# Reading a nanobody interface on a DUF3145 domain-containing protein, one replacement at a time

The target is a DUF3145 domain-containing protein from Bacteria, numbered here sequentially from its first residue: MRTQLSGVLWIHSMPGPLQPHITWALARLSMPDGTKPGRDIWRATDQDATLCAEVPFTASADTIATLVDNLARWPRLYFELAQDPAVDDDGYAIDGMRYCHTPQLGTFAGQTDAAGNIVVNEDALRSIMARGGDIAGALDAAIGGPWDRVLEPMRMMTAGYAPEDCFTTSTPAGPDSASGNSTAGNADLGGVEAANVLQLYPRRAAM

The binder is a nanobody, also numbered straight along its chain, and it starts as: QVQLQESGGGLVQPGGSLRLSCAASGTDLILYSMGWYRQAPGKERELVASIYPNGGTEYAESVEGRFTISRDNVKNTLYLQMNSLKPEDTAMYYCRDYPSDSWGQGTQVTVSS

Folding the sequences together gives this model.
């Protein structure tokens, strides 16, 4: 599938010595001005010898998934990526996605609605309820809570150089592609509204 | 100042195994490309194996399948596991931190009957 998706990559912390390697990996993305990310994207953090970046991009879903897997292999990277939803050339829906990575926790991936909120599908909710036990903890994990707690201080540290809204705002065009039907229904996790909003188009098998 | 100290060399029969270690200080091994080199008498140093920060590895064709490079991030130590050793593996073995161009003192590996 070659449909181009929009999104933003936030690298909240990267050790300086990795800069050439990570810059090279990011060259597979296209920026809004048609160029690829270069060395000028990096800014110093308030921590010794670390860098951060905000990279708006377009790329195919395969490119995004491959990039996330590649970035996750590098040591001491803290990053998030928001991929906007879209409709492909055949009329099938492409889900919005949020990826969060820390060295300690690995990579979280969650589907998002048009506003960028993490959604938990019906099958996942039924599985959590059927297992019982610590339901609140399971729900917390399903929305990426452990990753969010690690990344939140880092988002605040990058606020002086870049927008701090990494989880709460889908800044790339995601909301403008939504039909505006994200009203009260999206707040009801007891129902299946978040997953149902994204099912107006037929979906391809998960990648 | 980067300091590298190799150990684990010795005399071994053909087909035997050795594990070389390179203890590093003054550098954080996980952030840099590291390599094992060897030098036989009268020959130039040659790259044997490399490990990159992302965990990727490369091997010289002459040792592929027999040698394994690895590292321990807690001990800040680089390793070379050498199996199925041959007489042509006889050499002084060195570890290197590419960015700083630092070398260890080397450890001798001798493979003979």
């Amino acid at each position: 599938m070659r449909t181009q998706l929009s999104g933003v990559l936030w690298i909240h912390s990267m050790p300086g010595p990795l800069q050439p390697h990570i810059t090279w990996a990011l060259a597979r993305l296209s920026m809004p001005d048609g160029t690829k990310p270069g060395r000028d994207i990096w800014r110093a953090t308030d921590q010794d010898a670390t860098l951060c970046a905000e990279v708006p991009f377009t790329a195919s879903a395969d490119t995004i998934a491959t990039l996330v897997d590649n970035l996750a292999r590098w040591p001491r990277l803290y990053f998030e990526l928001a991929q906007d939803p879209a409709v492909d050339d055949d009329g099938y829906a492409i889900d919005g996605m949020r990826y969060c990575h820390t060295p300690q926790l690995g990579t979280f991936a969650g589907q998002t609605d048009a506003a960028g909120n993490i959604v938990v599908n019906e099958d996942a909710l039924r599985s959590i309820m059927a297992r019982g036990g610590d339901i609140a903890g399971a729900l917390d994990a399903a929305i990426g809570g452990p990753w969010d707690r690690v990344l939140e201080p880092m988002r605040m540290m990058t606020a002086g150089y870049a927008p701090e809204d990494c989880f709460t705002t889908s800044t790339p065009a995601g909301p403008d592609s939504a039909s505006g039907n994200s009203t009260a229904g999206n707040a009801d996790l007891g129902g299946v509204e978040a997953a149902n909003v994204l099912q107006l188009y037929p979906r391809r098998a998960a990648m | 100042q980067v300091q590298l100290q190799e150990s684990g060399g010795g005399l071994v029969q053909p087909g035997g195994s050795l594990r070389l270690s390179c203890a590093a200080s003054g550098t954080d091994l996980i952030l840099y490309s590291m390599g094992w080199y060897r030098q036989a008498p009268g020959k130039e140093r040659e790259l044997v194996a490399s490990i990159y920060p992302n965990g990727g590895t490369e091997y010289a064709e002459s040792v592929e399948g027999r040698f394994t490079i690895s590292r321990d991030n807690v001990k800040n130590t680089l390793y070379l596991q050498m199996n199925s050793l041959k007489p042509e593996d006889t050499a002084m073995y060195y570890c290197r931190d590419y960015p700083s161009d630092s070398w260890g003192q080397g450890t001798q590996v001798t493979v003979s009957s």

Every structure here, and every gain, loss or neutral result, is a computed estimate and not a laboratory measurement.

1. The first design makes the replacement Y32F in the binder's first CDR loop. The Y32F mutation is predicted to compromise affinity for the target, by a plain margin. In the parent, Tyr32 lies against the target's Pro17, at a helix. With Phe32 the model no longer places the interface with confidence, so the new contacts can't be read. Phenylalanine keeps the aromatic ring and loses only the hydroxyl, which suggests that this polar group matters here. The starting sequence remains the parent.

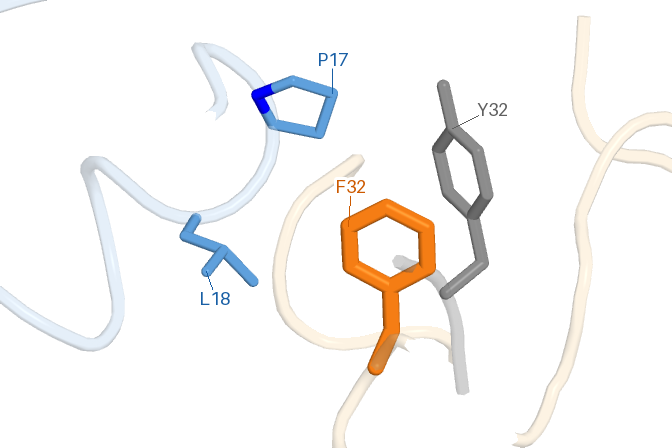
Y32F in close-up, with the old side chain in gray, the new one in orange and the target's Pro17 and Leu18 in blue. Here and below, any dashes link polar atoms that lie close in one sampled model; the text follows the consensus of the predictions, so the two can differ.

2. Next comes Y52I, in the second CDR loop. The Y52I change is predicted to help binding, again by a plain margin. The contacts don't say why: neither Tyr52 in the parent nor Ile52 in the new design holds a steady contact with the target. What changes is the chemistry, from a large aromatic residue with a hydroxyl to a smaller, purely aliphatic one. Ile52 is carried forward, and this design becomes the parent.

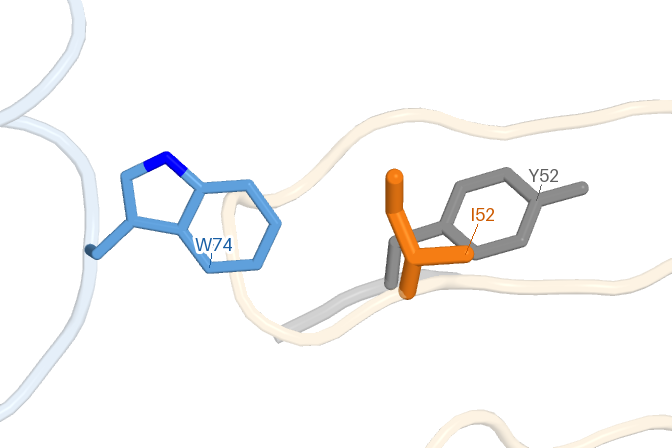
Y52I in close-up, with the target's Trp74.

3. The replacement L31I returns to the first CDR loop. By prediction, L31I leaves the nanobody a much weaker binder. Leu31 in the parent touches three target residues, Pro15 on a strand and Pro17 and Leu18 at a helix, making it a central greasy contact. The isoleucine version has no reliable modelled pose. Leucine and isoleucine are equally hydrophobic and equal in size, so the likely issue is the side chain's different branching, which may not suit this parent. Leu31 stays.

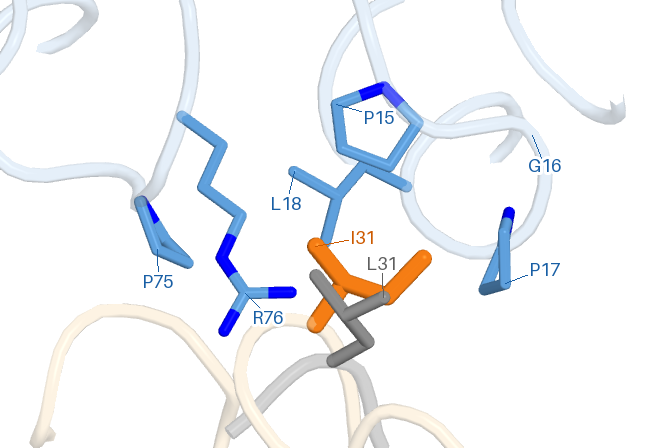
L31I laid onto the parent's pose, with the target's Pro15, Pro17, Leu18 and Pro75 among the residues drawn.

4. This design pairs two replacements, L31I+P99A, the second of them in the third CDR loop. Engineered into the parent, the L31I+P99A pair is predicted to loosen binding to the target by a large margin. Leu31 again starts out against Pro15, Pro17 and Leu18, while Pro99 has no steady contact to lose. Neither new residue can be placed with confidence. Since L31I alone does similar harm in this same parent, it may account for the drop, but the pair doesn't show what P99A does by itself. The parent is unchanged.

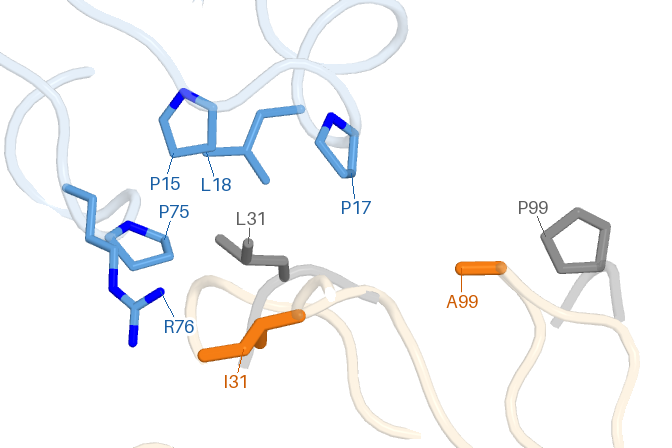
L31I+P99A laid onto the parent's pose, with the target's Pro15, Pro17, Leu18, Pro75 and Arg76.

5. Here P99A appears with a different partner, as S33D+P99A. The S33D+P99A mutation is predicted to boost affinity for the target, by a plain margin. Ser33, in the first CDR loop, makes only marginal contact with the target's helical His21. Asp33 forms a hydrogen bond to that histidine. Position 99 has no steady contact before or after. A negatively charged side chain beside a histidine is a sensible match, so Asp33 is the likelier contributor, though the two edits aren't separated. Both are carried forward in the new parent.

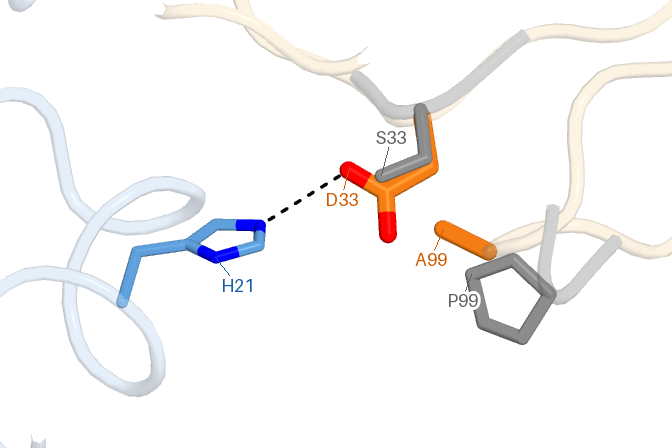
S33D+P99A in close-up, with the target's His21.

6. D33L replaces the aspartate at position 33 with leucine. The D33L change is predicted to hurt binding badly. Asp33 in the parent is hydrogen-bonded to the target's His21, and leucine, with no polar group on its side chain, cannot make that bond. The modelled pose also loses its reliability, so no replacement contact can be claimed. The inference is that this spot beside His21 needs a polar or charged partner and gains little from extra grease. Asp33 stays in the parent.

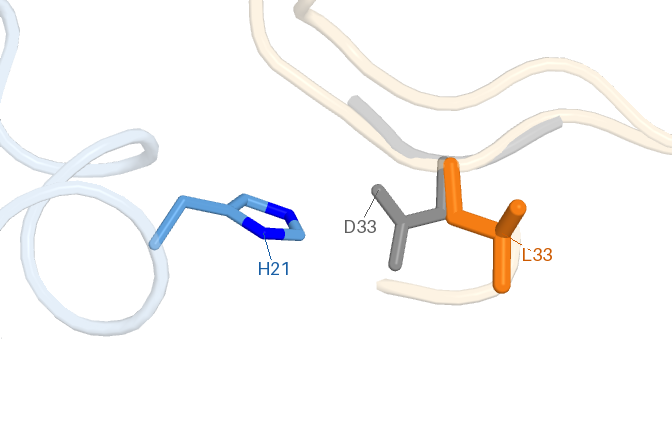
D33L laid onto the parent's pose, with the target's His21.

7. D28Y moves to the start of the first CDR loop. By prediction, D28Y leaves the nanobody a far weaker binder. In the parent, Asp28 forms a salt bridge with the target's Arg76, which sits in a loop. Tyrosine is bulky and uncharged, so it cannot provide the negative half of that pair, and the model finds no dependable pose for it. Losing the charge is the simplest explanation. The parent keeps Asp28.

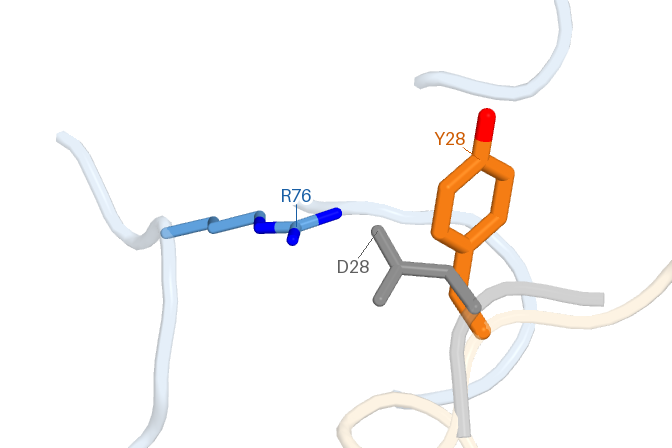
D28Y laid onto the parent's pose, with the target's Arg76.

8. D28I tests an aliphatic residue at the same place. Engineered into the parent, the D28I mutation is predicted to loosen binding to the target, once more by a large margin. The salt bridge between Asp28 and the target's Arg76 has no counterpart here, because isoleucine is neutral and hydrophobic. The interface is again modelled without confidence. An arginine left without its acidic partner is a probable cost, and isoleucine offers nothing to offset it. Asp28 stays.

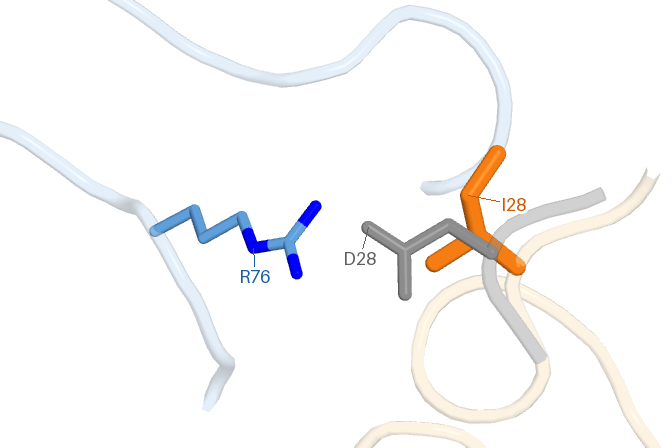
D28I laid onto the parent's pose, with the target's Arg76.

9. Two replacements arrive together in Y32W+P53V, one in the first CDR loop and one in the second. The Y32W+P53V mutation is predicted to compromise affinity for the target severely. In the parent, Tyr32 rests on the target's Pro17, while Pro53 touches Leu18, His21, Trp74 and Pro75. Neither Trp32 nor Val53 has a trustworthy position in the model. Both edits alter residues that contact the target, so the loss can't be assigned to either one from this design. The parent is unchanged.

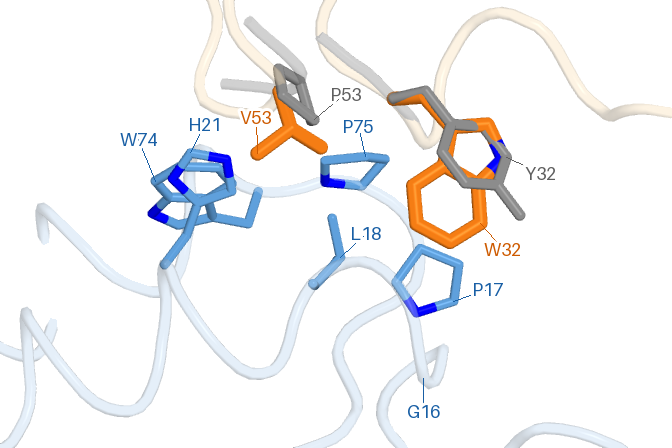
Y32W+P53V laid onto the parent's pose, with the target's Pro17, Leu18, His21, Trp74 and Pro75 among the residues drawn.

10. Y32W now stands alone. The Y32W change is predicted to hurt binding by a large margin. Tyr32 sits against the target's Pro17 in the parent, and the tryptophan version has no confident placement. Tryptophan is larger than tyrosine and lacks its hydroxyl, as phenylalanine does. Since both aromatic substitutes do worse than tyrosine, a ring alone seems not to be enough. This result also shows that Y32W is sufficient for a large loss without P53V. Tyr32 remains.

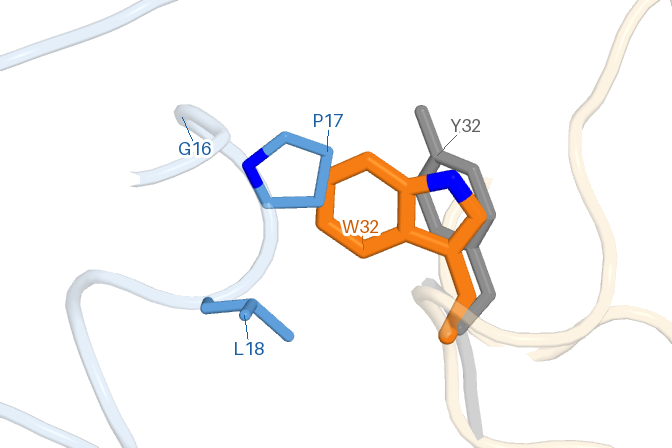
Y32W laid onto the parent's pose, with the target's Pro17 and Leu18 among the residues drawn.

11. D28N is the most conservative replacement yet at position 28. By prediction, D28N leaves the nanobody a far weaker binder. Asparagine is nearly the same size as aspartate and still polar, but it carries no charge, so the salt bridge to the target's Arg76 cannot form. The modelled pose is not dependable either. With size and polarity nearly matched, the negative charge itself looks like the feature that counts. Asp28 stays in the parent.

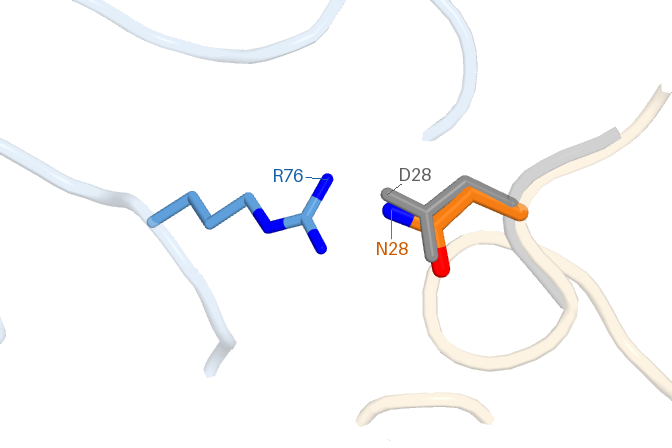
D28N laid onto the parent's pose, with the target's Arg76.

12. L31Q+Y32W changes two neighbors in the first CDR loop. Engineered into the parent, the L31Q+Y32W pair is predicted to loosen binding to the target by a large margin. The parent's Leu31 contacts Pro15, Pro17 and Leu18 on the target, and its Tyr32 contacts Pro17. No confident pose replaces them. Glutamine puts a polar group where a greasy one faced prolines and a leucine, a doubtful trade. Even so, Y32W is already harmful alone, so the share due to L31Q is unknown. Neither is kept.

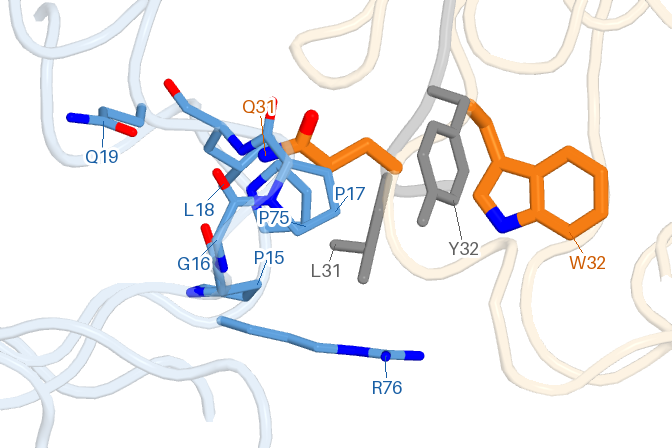
L31Q+Y32W laid onto the parent's pose, with the target's Pro15, Pro17, Leu18 and Pro75 among the residues drawn.

13. I30F+G56I+D101G spreads three replacements over the three CDR loops. The I30F+G56I+D101G mutation is predicted to compromise affinity for the target, by a plain margin. Ile30 lies against the target's Pro75 in the parent, whereas Phe30 has only slight contact with Pro75 and Arg76. Positions 56 and 101 touch nothing steadily before or after. The bulkier aromatic ring may fit poorly beside Pro75, but the other two edits could also contribute. None of the three is carried forward.

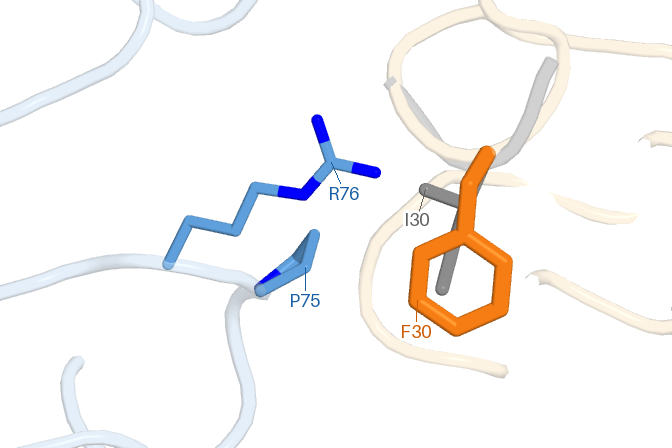
I30F, from the I30F+G56I+D101G design, in close-up with the target's Pro75 and Arg76.

14. I30V+L31I+Y98L combines two edits in the first CDR loop with one in the third. The I30V+L31I+Y98L change is predicted to help binding, by a plain margin. Val30 keeps the contact with the target's Pro75. Ile31 keeps Pro15 and Pro17 but gives up Leu18. Elsewhere, Ile52 gains a contact with His21 as Pro53 loses its own, and position 98 has no steady contact in either design. Small aliphatic side chains evidently remain compatible with this proline-rich patch. L31I failed in an earlier parent, so its acceptance here may depend on its companions or on the altered background. All three edits enter the new parent.

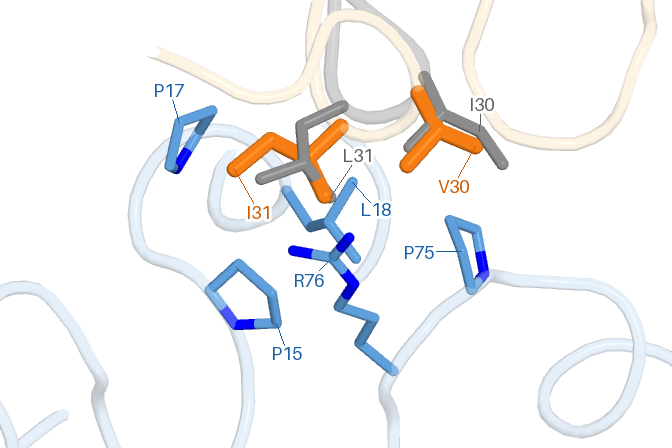
I30V and L31I, from the I30V+L31I+Y98L design, in close-up with the target's Pro15, Pro17, Leu18, Pro75 and Arg76.

15. D28Q+Y32R+D33W replaces three contact residues in the first CDR loop. By prediction, D28Q+Y32R+D33W leaves the nanobody a far weaker binder. In the parent, Asp28 touches and salt-bridges the target's Arg76, Tyr32 rests on Pro17, and Asp33 both touches and hydrogen-bonds His21. None of the new side chains is placed reliably. The set removes two negative charges and adds a positive one, which probably suits a surface presenting Arg76 poorly. The separate effects remain tangled. The parent is unchanged.

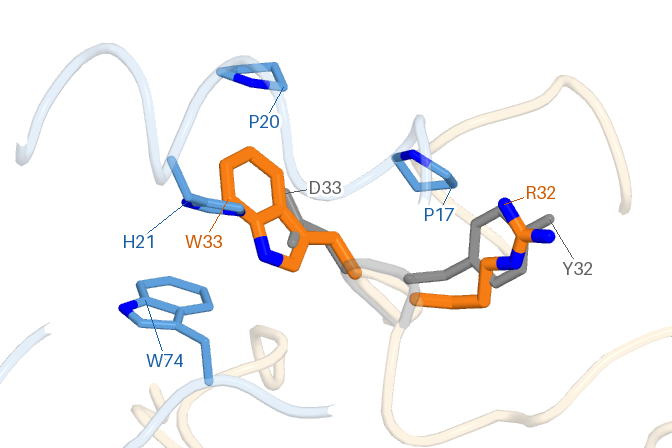
Y32R and D33W, from the D28Q+Y32R+D33W design, laid onto the parent's pose with the target's Pro17, His21 and Trp74 among the residues drawn.

16. N54I is a single replacement in the second CDR loop. Engineered into the parent, the N54I mutation is predicted to tighten binding to the target, by a plain margin. Asn54 touches the target's Trp74, in a loop. Ile54 keeps that contact and adds one with Arg73, at the end of the neighboring helix. A hydrophobic side chain is a natural companion for tryptophan, which likely favors isoleucine over the polar asparagine. Ile54 is carried forward in the new parent.

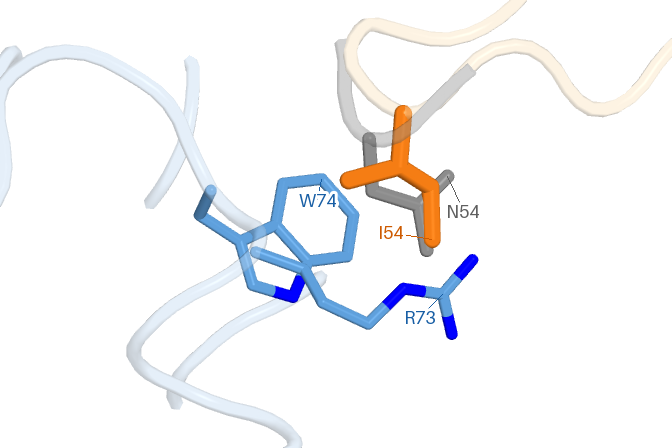
N54I in close-up, with the target's Arg73 and Trp74.

17. I54H puts histidine at that same position. The I54H mutation is predicted to compromise affinity for the target by a large margin. On contacts alone this is surprising: His54 still touches Arg73 and Trp74, as Ile54 does, and it even gains a hydrogen bond to Arg73. The listed contacts therefore don't explain the loss. One possibility is that giving up isoleucine's hydrophobic character costs more than the new bond returns. Ile54 stays in the parent.

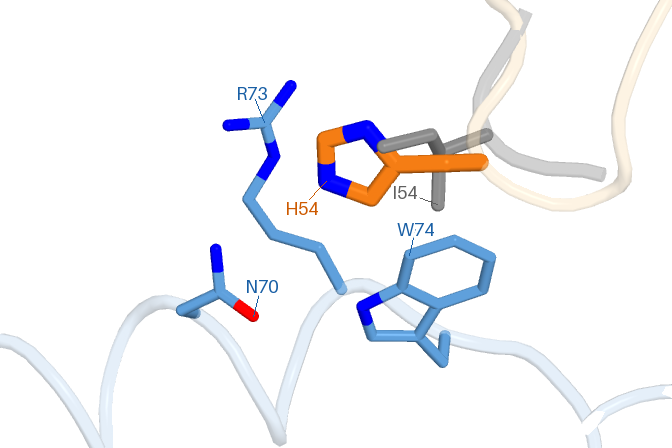
I54H in close-up, with the target's Asn70, Arg73 and Trp74.

18. I52Y restores the tyrosine that the starting sequence has at position 52. The I52Y change is predicted to hurt binding by a large margin. Ile52 in the parent touches the target's His21, while Tyr52 has no steady contact, and the whole modelled pose shifts. The larger aromatic side chain probably doesn't fit the arrangement that has formed around isoleucine. This agrees with the earlier gain from Y52I. Ile52 is kept, and the parent stands.

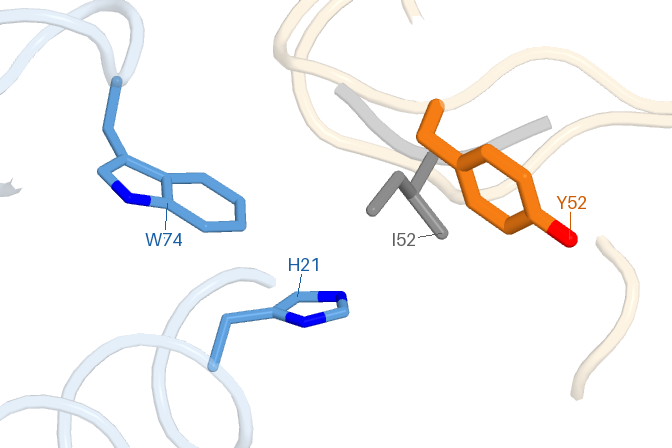
I52Y in close-up, with the target's His21 and Trp74.

The best design overall is therefore the one made by N54I. It carries Y52I, S33D, P99A, I30V, L31I, Y98L and N54I, and it is predicted to bind far better than the starting sequence, through a confidently modelled interface. Its sequence is: QVQLQESGGGLVQPGGSLRLSCAASGTDLVIYDMGWYRQAPGKERELVASIIPIGGTEYAESVEGRFTISRDNVKNTLYLQMNSLKPEDTAMYYCRDLASDSWGQGTQVTVSS

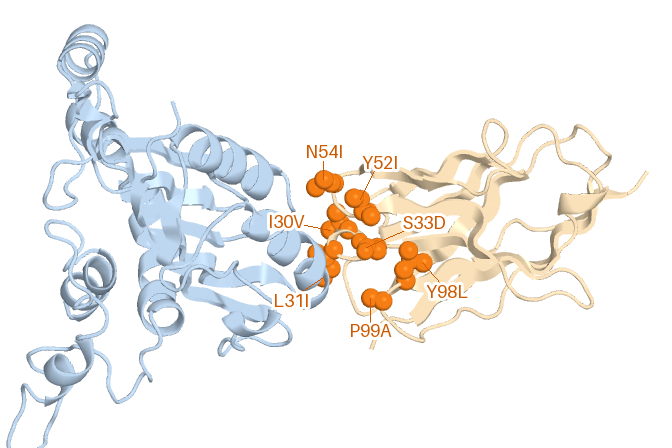
The whole final complex, with the target in pale blue, the binder in pale orange and the side chains that differ from the start as orange spheres.

What does this target want from a binder? The predictions favor a first CDR loop that does most of the work, with the second CDR loop supporting it.

Position 28 needs a negative charge for the target's Arg76: tyrosine, isoleucine and asparagine each fail there alone. Position 32 favors tyrosine against Pro17, with phenylalanine worse and tryptophan much worse. Position 33 favors aspartate beside His21. Leucine fails there, although the original gain from aspartate came together with P99A.

Positions 30 and 31 favor compact aliphatic side chains against Pro75, Pro15 and Pro17. Valine at 30 and isoleucine at 31 succeed together with Y98L, but isoleucine at 31 fails in an earlier parent, so background matters. Phenylalanine at 30 and glutamine at 31 look unpromising, though neither was tested alone.

In the second loop, isoleucine is favored over tyrosine at 52, near His21, and over both asparagine and histidine at 54, against Arg73 and Trp74. Pro53 touches Leu18, Trp74 and Pro75 and is worth keeping by default, since its only replacement came alongside the harmful Y32W.

The things to avoid are neutralizing Asp28, swapping Tyr32 for another aromatic, and trusting an added hydrogen bond to make up for lost hydrophobic character at 54. The third CDR loop's edited positions show no steady contacts, and their effects were never isolated, so they remain an open question.